Interviewer: The target is Trafficking protein particle complex subunit 6B from Eucestoda, with this sequence: MAMHLIENMGCRIGQRSIERLTKNSPRFTSEIEIVKFICRGYWSHLFQKDINTLKTNNADVYVLIDTDFPYLARIEPSQLYNPNVEMILAFACGLLRGGLSSLGVSCIVNAEIPRIPTCNFAVCC

The starting minibinder is: RRRRRRTMTDKEFLIEFFVQILEAVDDDEEDREAVIEALEMVFDDTEDPEEIIRIARRLRRAERT

Predicted starting complex, target first:
């Protein structure tokens, strides 16, 4: 399945969404302010909720923890490992990478589900 | 509180997820089309692709007219 294609589609959408959200906003002054906006303003725009926890190693790695990722609580547990779930995660990673890129942060994003309904996004800048 | 469910299959999860994104980008035609294209691409070889596409198109038009 074309995971990189799906991620790139998410990236394009994320870039454009962030551009629209921030077109009249002051410039961010730091990478952490950008990431915090991603966790709150951007995530709320996309999913109607905020990232629950932001962790960082203070060396360009951030972990965004969504403890109730949209619709994930409702998935039949036996379905969690199906390729469609992986595609959803890839698209969400794209949304994050595109949004961060539009604000000047070049990064790689990976996602995991440590347990239903939590999704962790590892952002490596 | 019962674990009675409203559980979803992976296909239903995918549909709901992309519909939520579609609503978030509703005011940009190019992005709406890109989200629908992504949804259609994912379900191109599914057991019931026409039904899923029909659902997605109906949900796309669910905005009040």
């Amino acid at each position: 399945m074309a995971m990189h294609l799906i991620e790139n589609m998410g990236c394009r959408i994320g870039q454009r969404s962030i551009e629209r959200l921030t077109k009249n906003s002051p410039r961010f002054t730091s990478e952490i302010e950008i990431v915090k906006f991603i966790c709150r303003g951007y995530w709320s725009h996309l999913f109607q909720k905020d990232i629950n926890t932001l962790k960082t190693n203070n060396a360009d790695v951030y972990v965004l923890i969504d403890t109730d990722f949209p619709y994930l609580a409702r998935i039949e547990p036996s379905q969690l490992y199906n390729p469609n779930v992986e595609m959803i995660l890839a698209f969400a990673c794209g949304l994050l990478r595109g949004g961060l890129s539009s604000l000047g942060v070049s990064c790689i994003v990976n996602a995991e589900i440590p347990r239903i309904p939590t999704c962790n996004f590892a952002v490596c800048c | 509180r019962r674990r009675r469910r409203r559980t979803m299959t992976d296909k239903e999860f995918l549909i709901e997820f992309f519909v939520q994104i579609l609503e978030a980008v509703d005011d940009d035609e190019e992005d709406r089309e890109a989200v629908i294209e992504a949804l259609e691409m994912v379900f191109d070889d599914t057991e019931d692709p026409e039904e899923i596409i029909r659902i997605a198109r109906r949900l796309r038009r669910a905005e009040r007219t």

Designer: All structures and binding outcomes here are computed predictions, not measurements.

Interviewer: What happens when the binder takes F13Y and D28H together?

Designer: The pair ranks about level with the start, which remains the parent, the design we build on. In the binder's first helix, F13 rests against target Y71, L72, I75, V85 and I88, whereas tyrosine meets Y71 and R74. At loop position 28, histidine trades salt bridges to target R16 and R20 for a hydrogen bond to R20. Neither original side chain looks essential, though their effects could cancel.

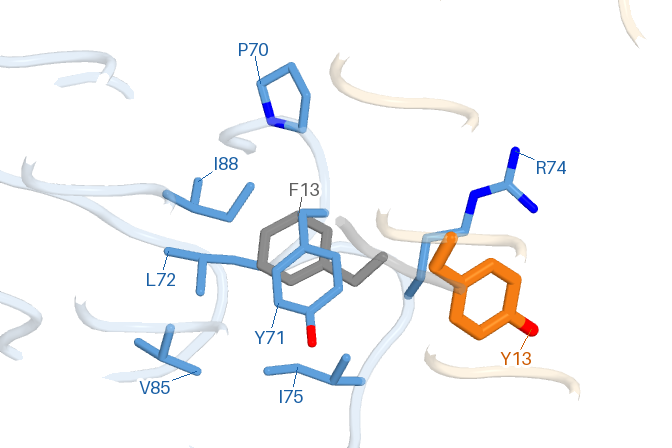
F13Y is shown with the old side chain gray, the new one orange, and target residues including Y71, R74 and I75 blue. Each close-up shows one of several predicted models, with close polar atoms joined by dashes; the text goes by what most predictions agree on, which may be fewer bonds.

Interviewer: How does F17I fare?

Designer: It ranks worse and is dropped. From the first helix, F17 reaches a hydrophobic patch formed by target F47, F69, I88 and F91. The variant cannot be placed reliably, so its contacts are unknown, but a shorter, branched side chain plausibly fills that aromatic patch less well.

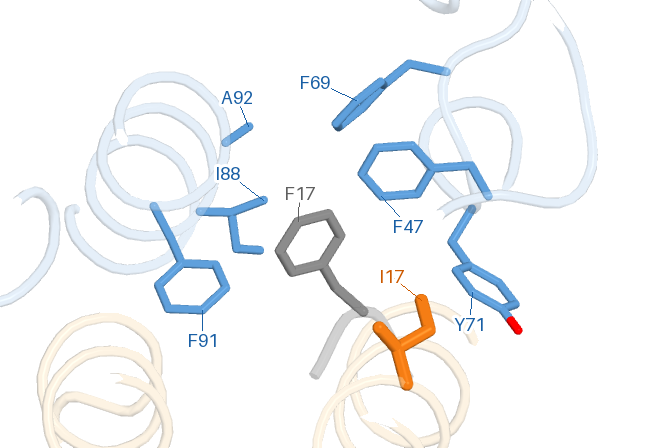
F17I is overlaid on the parent's pose, among target F47, F69, I88 and F91.

Interviewer: And F13A?

Designer: That is predicted to bind better, and it becomes the parent. Of the ring's former partners, alanine keeps only target Y71, which binder D10 and L14 now also reach. Perhaps a small side chain lets the first helix settle more comfortably than either aromatic ring does. A residue with many contacts can still be worth trimming.

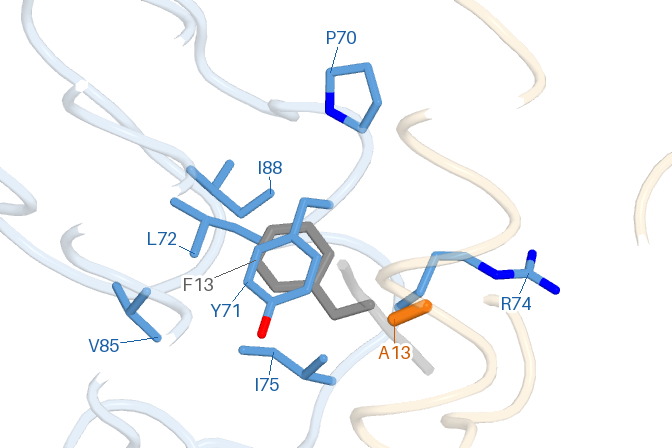
F13A is shown beside target Y71, I75, V85 and I88.

Interviewer: What about A34I with A38L?

Designer: Together they score above the parent, and both are kept. In the second helix, position 34 extends its reach from target I13 to M9 and R12 as well, while position 38 adds target M9 to I6 and F91. Larger aliphatic side chains probably cover this mostly nonpolar surface more fully, but the credit cannot be divided between them.

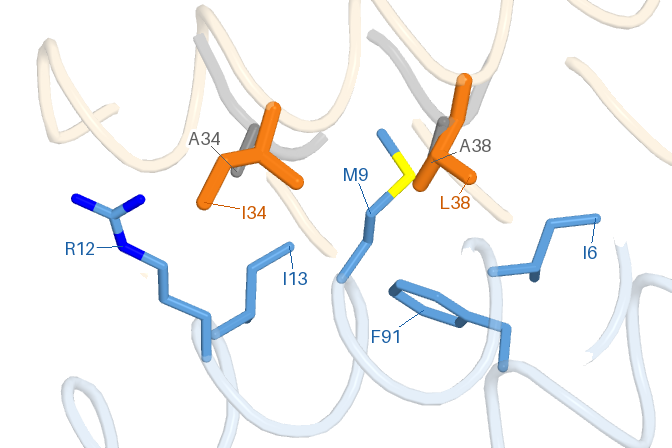
A34I and A38L are shown with target I6, M9, R12, I13 and F91.

Interviewer: What does T7P do?

Designer: It is predicted to be harmless, but brings no gain and is not kept. In the binder's opening loop, threonine lies against target R74 and E76, and proline retains just E76. That contact with R74 seems dispensable.

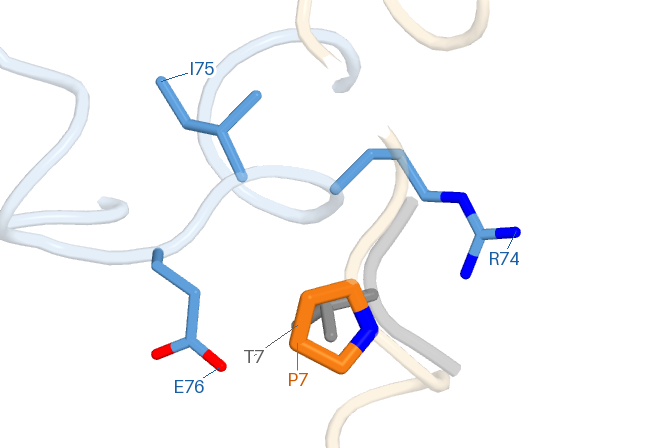
T7P is shown next to target R74, I75 and E76.

Interviewer: The next step combines A13G and M41Y. What is the result?

Designer: It underperforms in silico, so the parent stands. Glycine at 13 all but loses target Y71. In the second helix, tyrosine at 41 touches target A2 and I6, where methionine covers L5, I6 and M9. Glycine may loosen the first helix, or the rigid ring may fit less well than flexible methionine; this step cannot tell which.

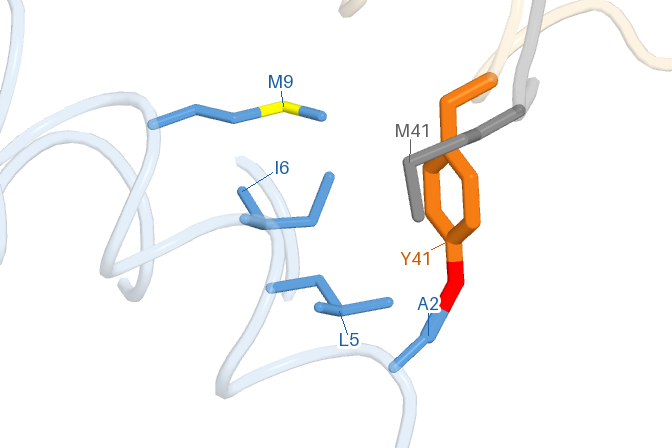
M41Y is shown with target A2, L5, I6 and M9.

Interviewer: How about D28N?

Designer: The ranking hardly moves, and aspartate stays. This loop residue forms a salt bridge with target R16 in the parent, while neutral asparagine only grazes R16 and R20. The bridge apparently adds little, as is common for charge pairs that compete with water.

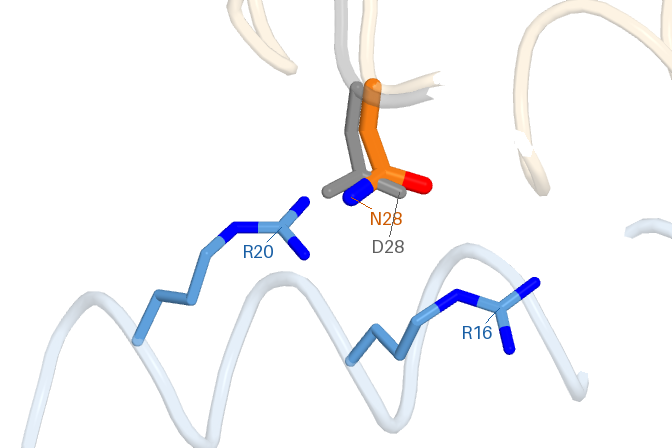
D28N is shown near target R16 and R20.

Interviewer: What comes of A24L?

Designer: It scores below the parent and is set aside. In the first helix, A24 touches target L46 and hydrogen-bonds through its backbone to target H45. Leucine keeps the L46 contact without that bond, and binder Q20 loses its hold on target F47. The extra bulk may push this part of the helix away.

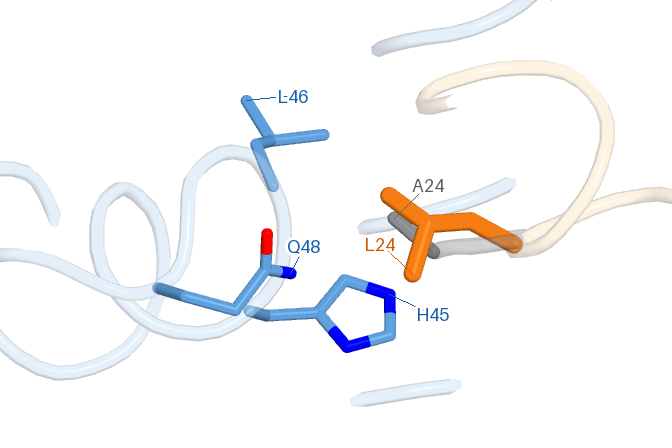
A24L is shown beside target H45, L46 and Q48.

Interviewer: And T9L, Q20H, V25I and D28I all at once?

Designer: That design is predicted to bind far worse, and none of it is kept. Loop position 9 loses its faint contact with target Q79. In the first helix, histidine at 20 bonds to the backbone of target L46 instead of F47 and picks up Y71, while I25 settles against target I13. Isoleucine at 28 leans on target R20 and cannot form the salt bridge to R16. The opening loop also loses contacts with target R74. These mixed changes identify no single cause for so large a drop.

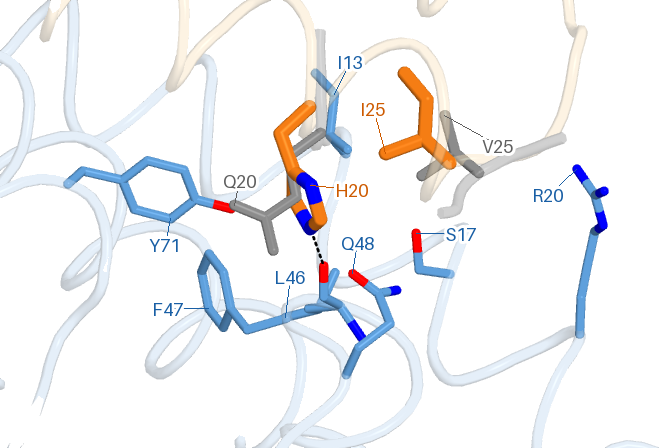
Q20H and V25I are shown with target I13, L46, F47, Q48 and Y71.

Interviewer: Where does R5N land?

Designer: About even with the parent, which is retained. In the opening loop, R5 sits close to target R74, another positive charge. Asparagine removes that pairing and merely brushes target A73 and R74, so any repulsion there seems to cost little.

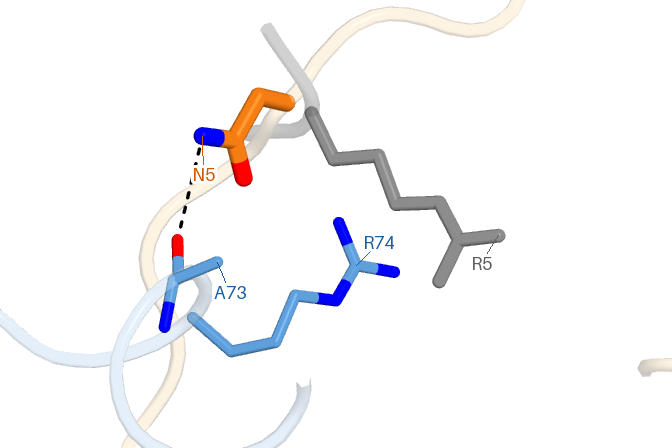
R5N is shown near target A73 and R74.

Interviewer: What about D28E?

Designer: It scores much the same, so D28 stays. Glutamate preserves the charge, yet loses the salt bridge to target R16 and only skims R20. Like asparagine, it suggests that this loop position does not need the bridge.

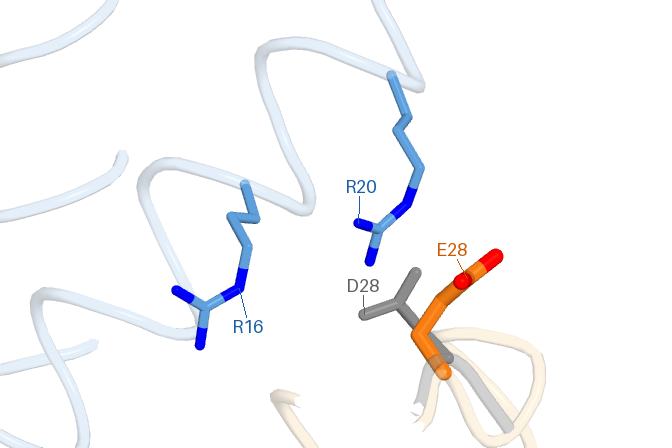
D28E is shown alongside target R16 and R20.

Interviewer: How do M8L and E33R do together?

Designer: They outperform the parent in silico, and both carry forward. Leucine at loop position 8 does what methionine does, lying against target R74 with a hydrogen bond between their backbones. Position 33, in the second helix, has no lasting target contact in either form, and binder E30 loses its salt bridge to target R16. The contacts do not explain this gain.

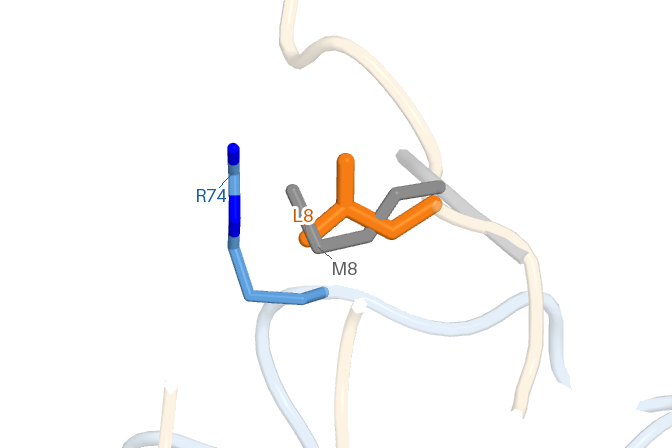
M8L is shown against target R74.

Interviewer: And L14F with I34F?

Designer: The pair is predicted to be harmful and is discarded. In the first helix, phenylalanine at 14 adds target I88 to N84 and M87. At 34, the ring keeps target R12 but gives up M9 and I13. Losing that hydrophobic coverage could be the cost, although neither replacement is seen alone.

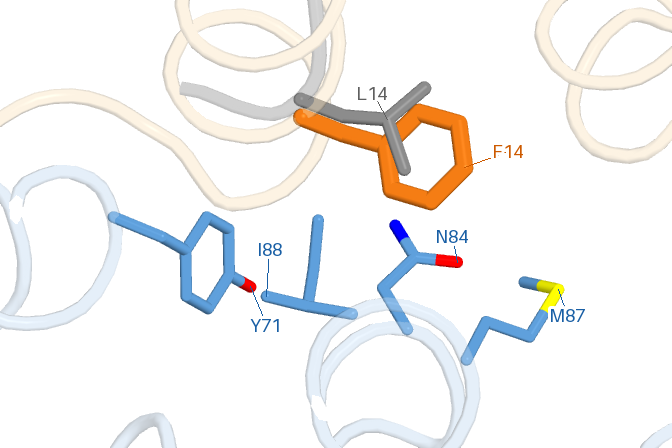
L14F is shown with target Y71, N84, M87 and I88.

Interviewer: What does T7P do on the current parent?

Designer: Again it ranks about the same, and threonine stays. Here T7 touches target I75 and E76 and hydrogen-bonds to E76. Proline has no hydrogen-bond donor and simply rests on E76, so that bond also appears expendable.

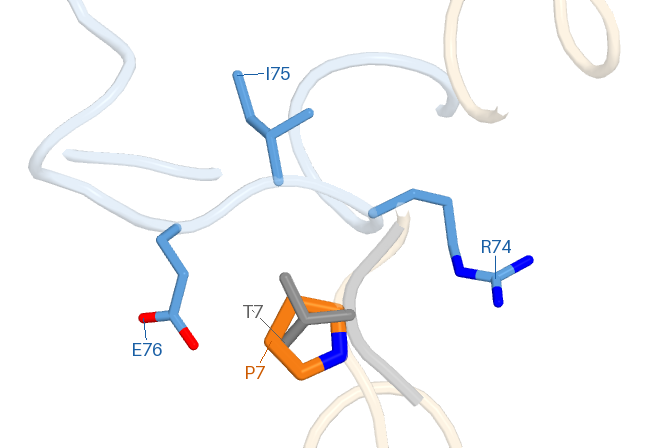
T7P is shown beside target R74, I75 and E76.

Interviewer: Next come L8Q, D10A, Q20D and E63L. How does that step turn out?

Designer: It ranks better, and all four enter the parent. Glutamine at 8 preserves the backbone pairing with target R74. At the start of the first helix, alanine at 10 gives up a hydrogen bond to target N82 but still touches it, and its backbone bonds to target Q79. Aspartate at 20 leaves target F47 and Q48 to hydrogen-bond with Y71, whose hydroxyl is a natural partner for a carboxylate. Position 63, in the third helix, makes no sustained contact either way. The first helix may be better seated, but no single replacement can take the credit.

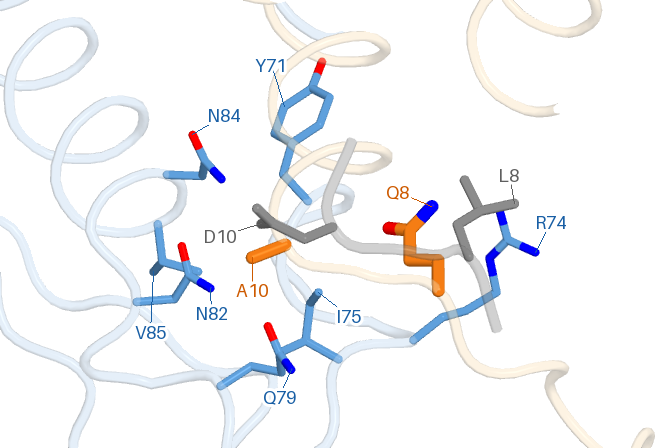
D10A and L8Q are shown with target R74, Q79, N82 and N84.

Interviewer: What happens with K11D and I21Q?

Designer: They score far below the parent and are rejected. Both lie in the first helix. Aspartate at 11 gains a hydrogen bond to target N84, which lysine scarcely reaches. I21 sits against target F47 and F91, but glutamine keeps only F91, and binder A24 loses its bond to target H45. A polar amide in that aromatic patch is the likelier problem, though K11D may contribute.

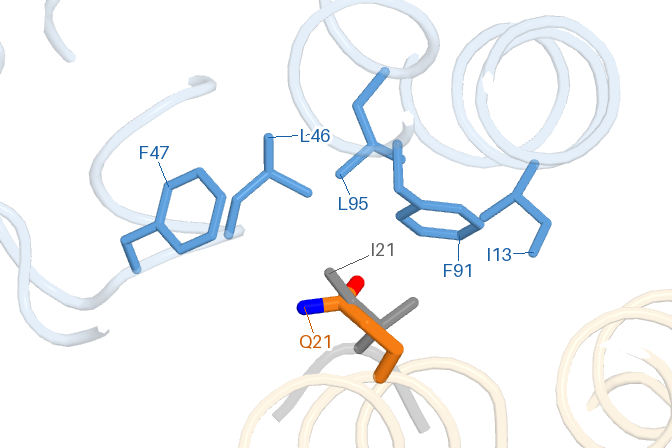
I21Q is shown among target L46, F47, F91 and L95.

Interviewer: How does D31W fare?

Designer: It ranks far worse, so aspartate stays. From the second helix, D31 lies against target I13 and R16 and forms salt bridges with R16 and R20. Tryptophan finds no stable contact, and binder D28 loses its bridges to those arginines too. A compact acid here probably anchors this whole region against the target's positive patch.

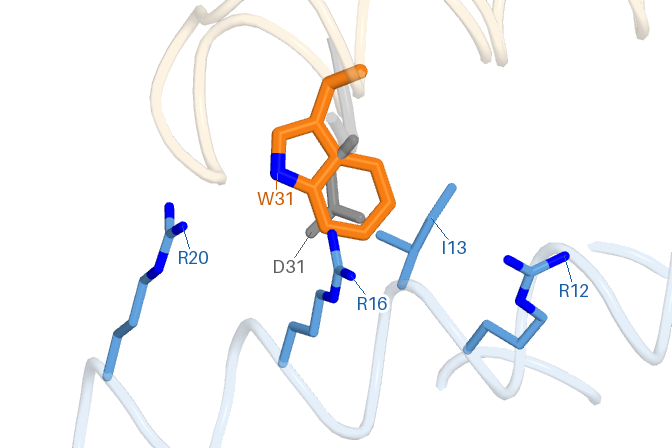
D31W is shown with target R12, I13, R16 and R20.

Interviewer: And Q8L with K11R?

Designer: They are predicted to be neutral, and the parent is unchanged. Leucine at 8 maintains the backbone bond and contact with target R74, while arginine at 11, like lysine, hardly reaches target N84. Position 8 seems to work mainly through its backbone.

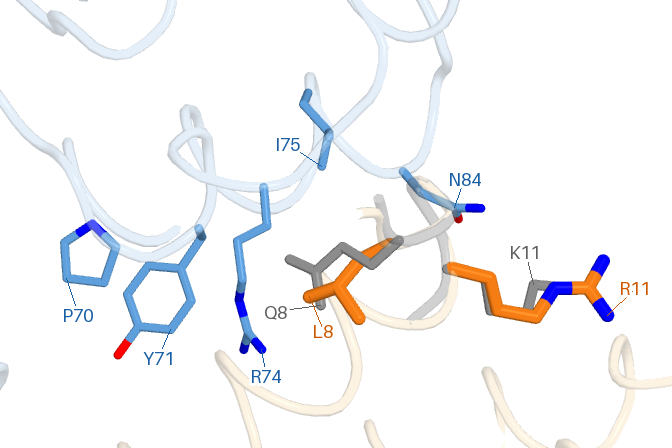
Q8L and K11R are shown near target Y71, R74 and N84.

Interviewer: Which design comes out best overall?

Designer: The one carrying M8Q, D10A, F13A, Q20D, E33R, A34I, A38L and E63L relative to the start. It ranks far better than the starting design, and its interface is predicted with confidence.

Its sequence is: RRRRRRTQTAKEALIEFFVDILEAVDDDEEDRRIVIELLEMVFDDTEDPEEIIRIARRLRRALRT

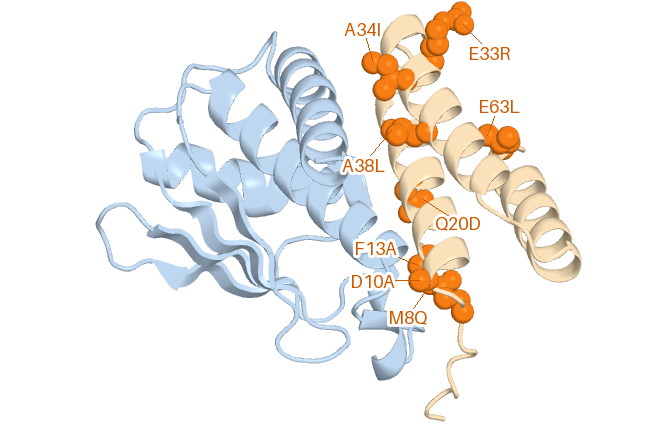
The final complex is shown with the target pale blue, the binder pale orange, and side chains that differ from the start as orange spheres.

Interviewer: So what does this target want from a binder?

Designer: The predictions favor a hydrophobic core with an acidic edge. On the binder's first helix, that means aromatic F17 and nonpolar I21 against target F47 and F91, with small alanines at 13 and 24. On the second, they favor the aliphatic pair I34 and L38 along target M9, I13 and F91, and a compact acid at 31 facing target R16 and R20. Backbone pairing from binder position 8 to target R74 persists with several side chains. Binder A10 and D20 belong to a favored combination, though their separate worth is unknown.

Binder positions 5, 7 and 28 tolerate some change without gaining from it. The clearest things to avoid are isoleucine in place of the ring at 17, bulk at 13 or 24, and tryptophan in place of the acid at 31. Glycine at 13, a polar residue at 21 and aromatic rings at 14, 34 or 41 also look unfavorable, but that evidence comes only from combined replacements.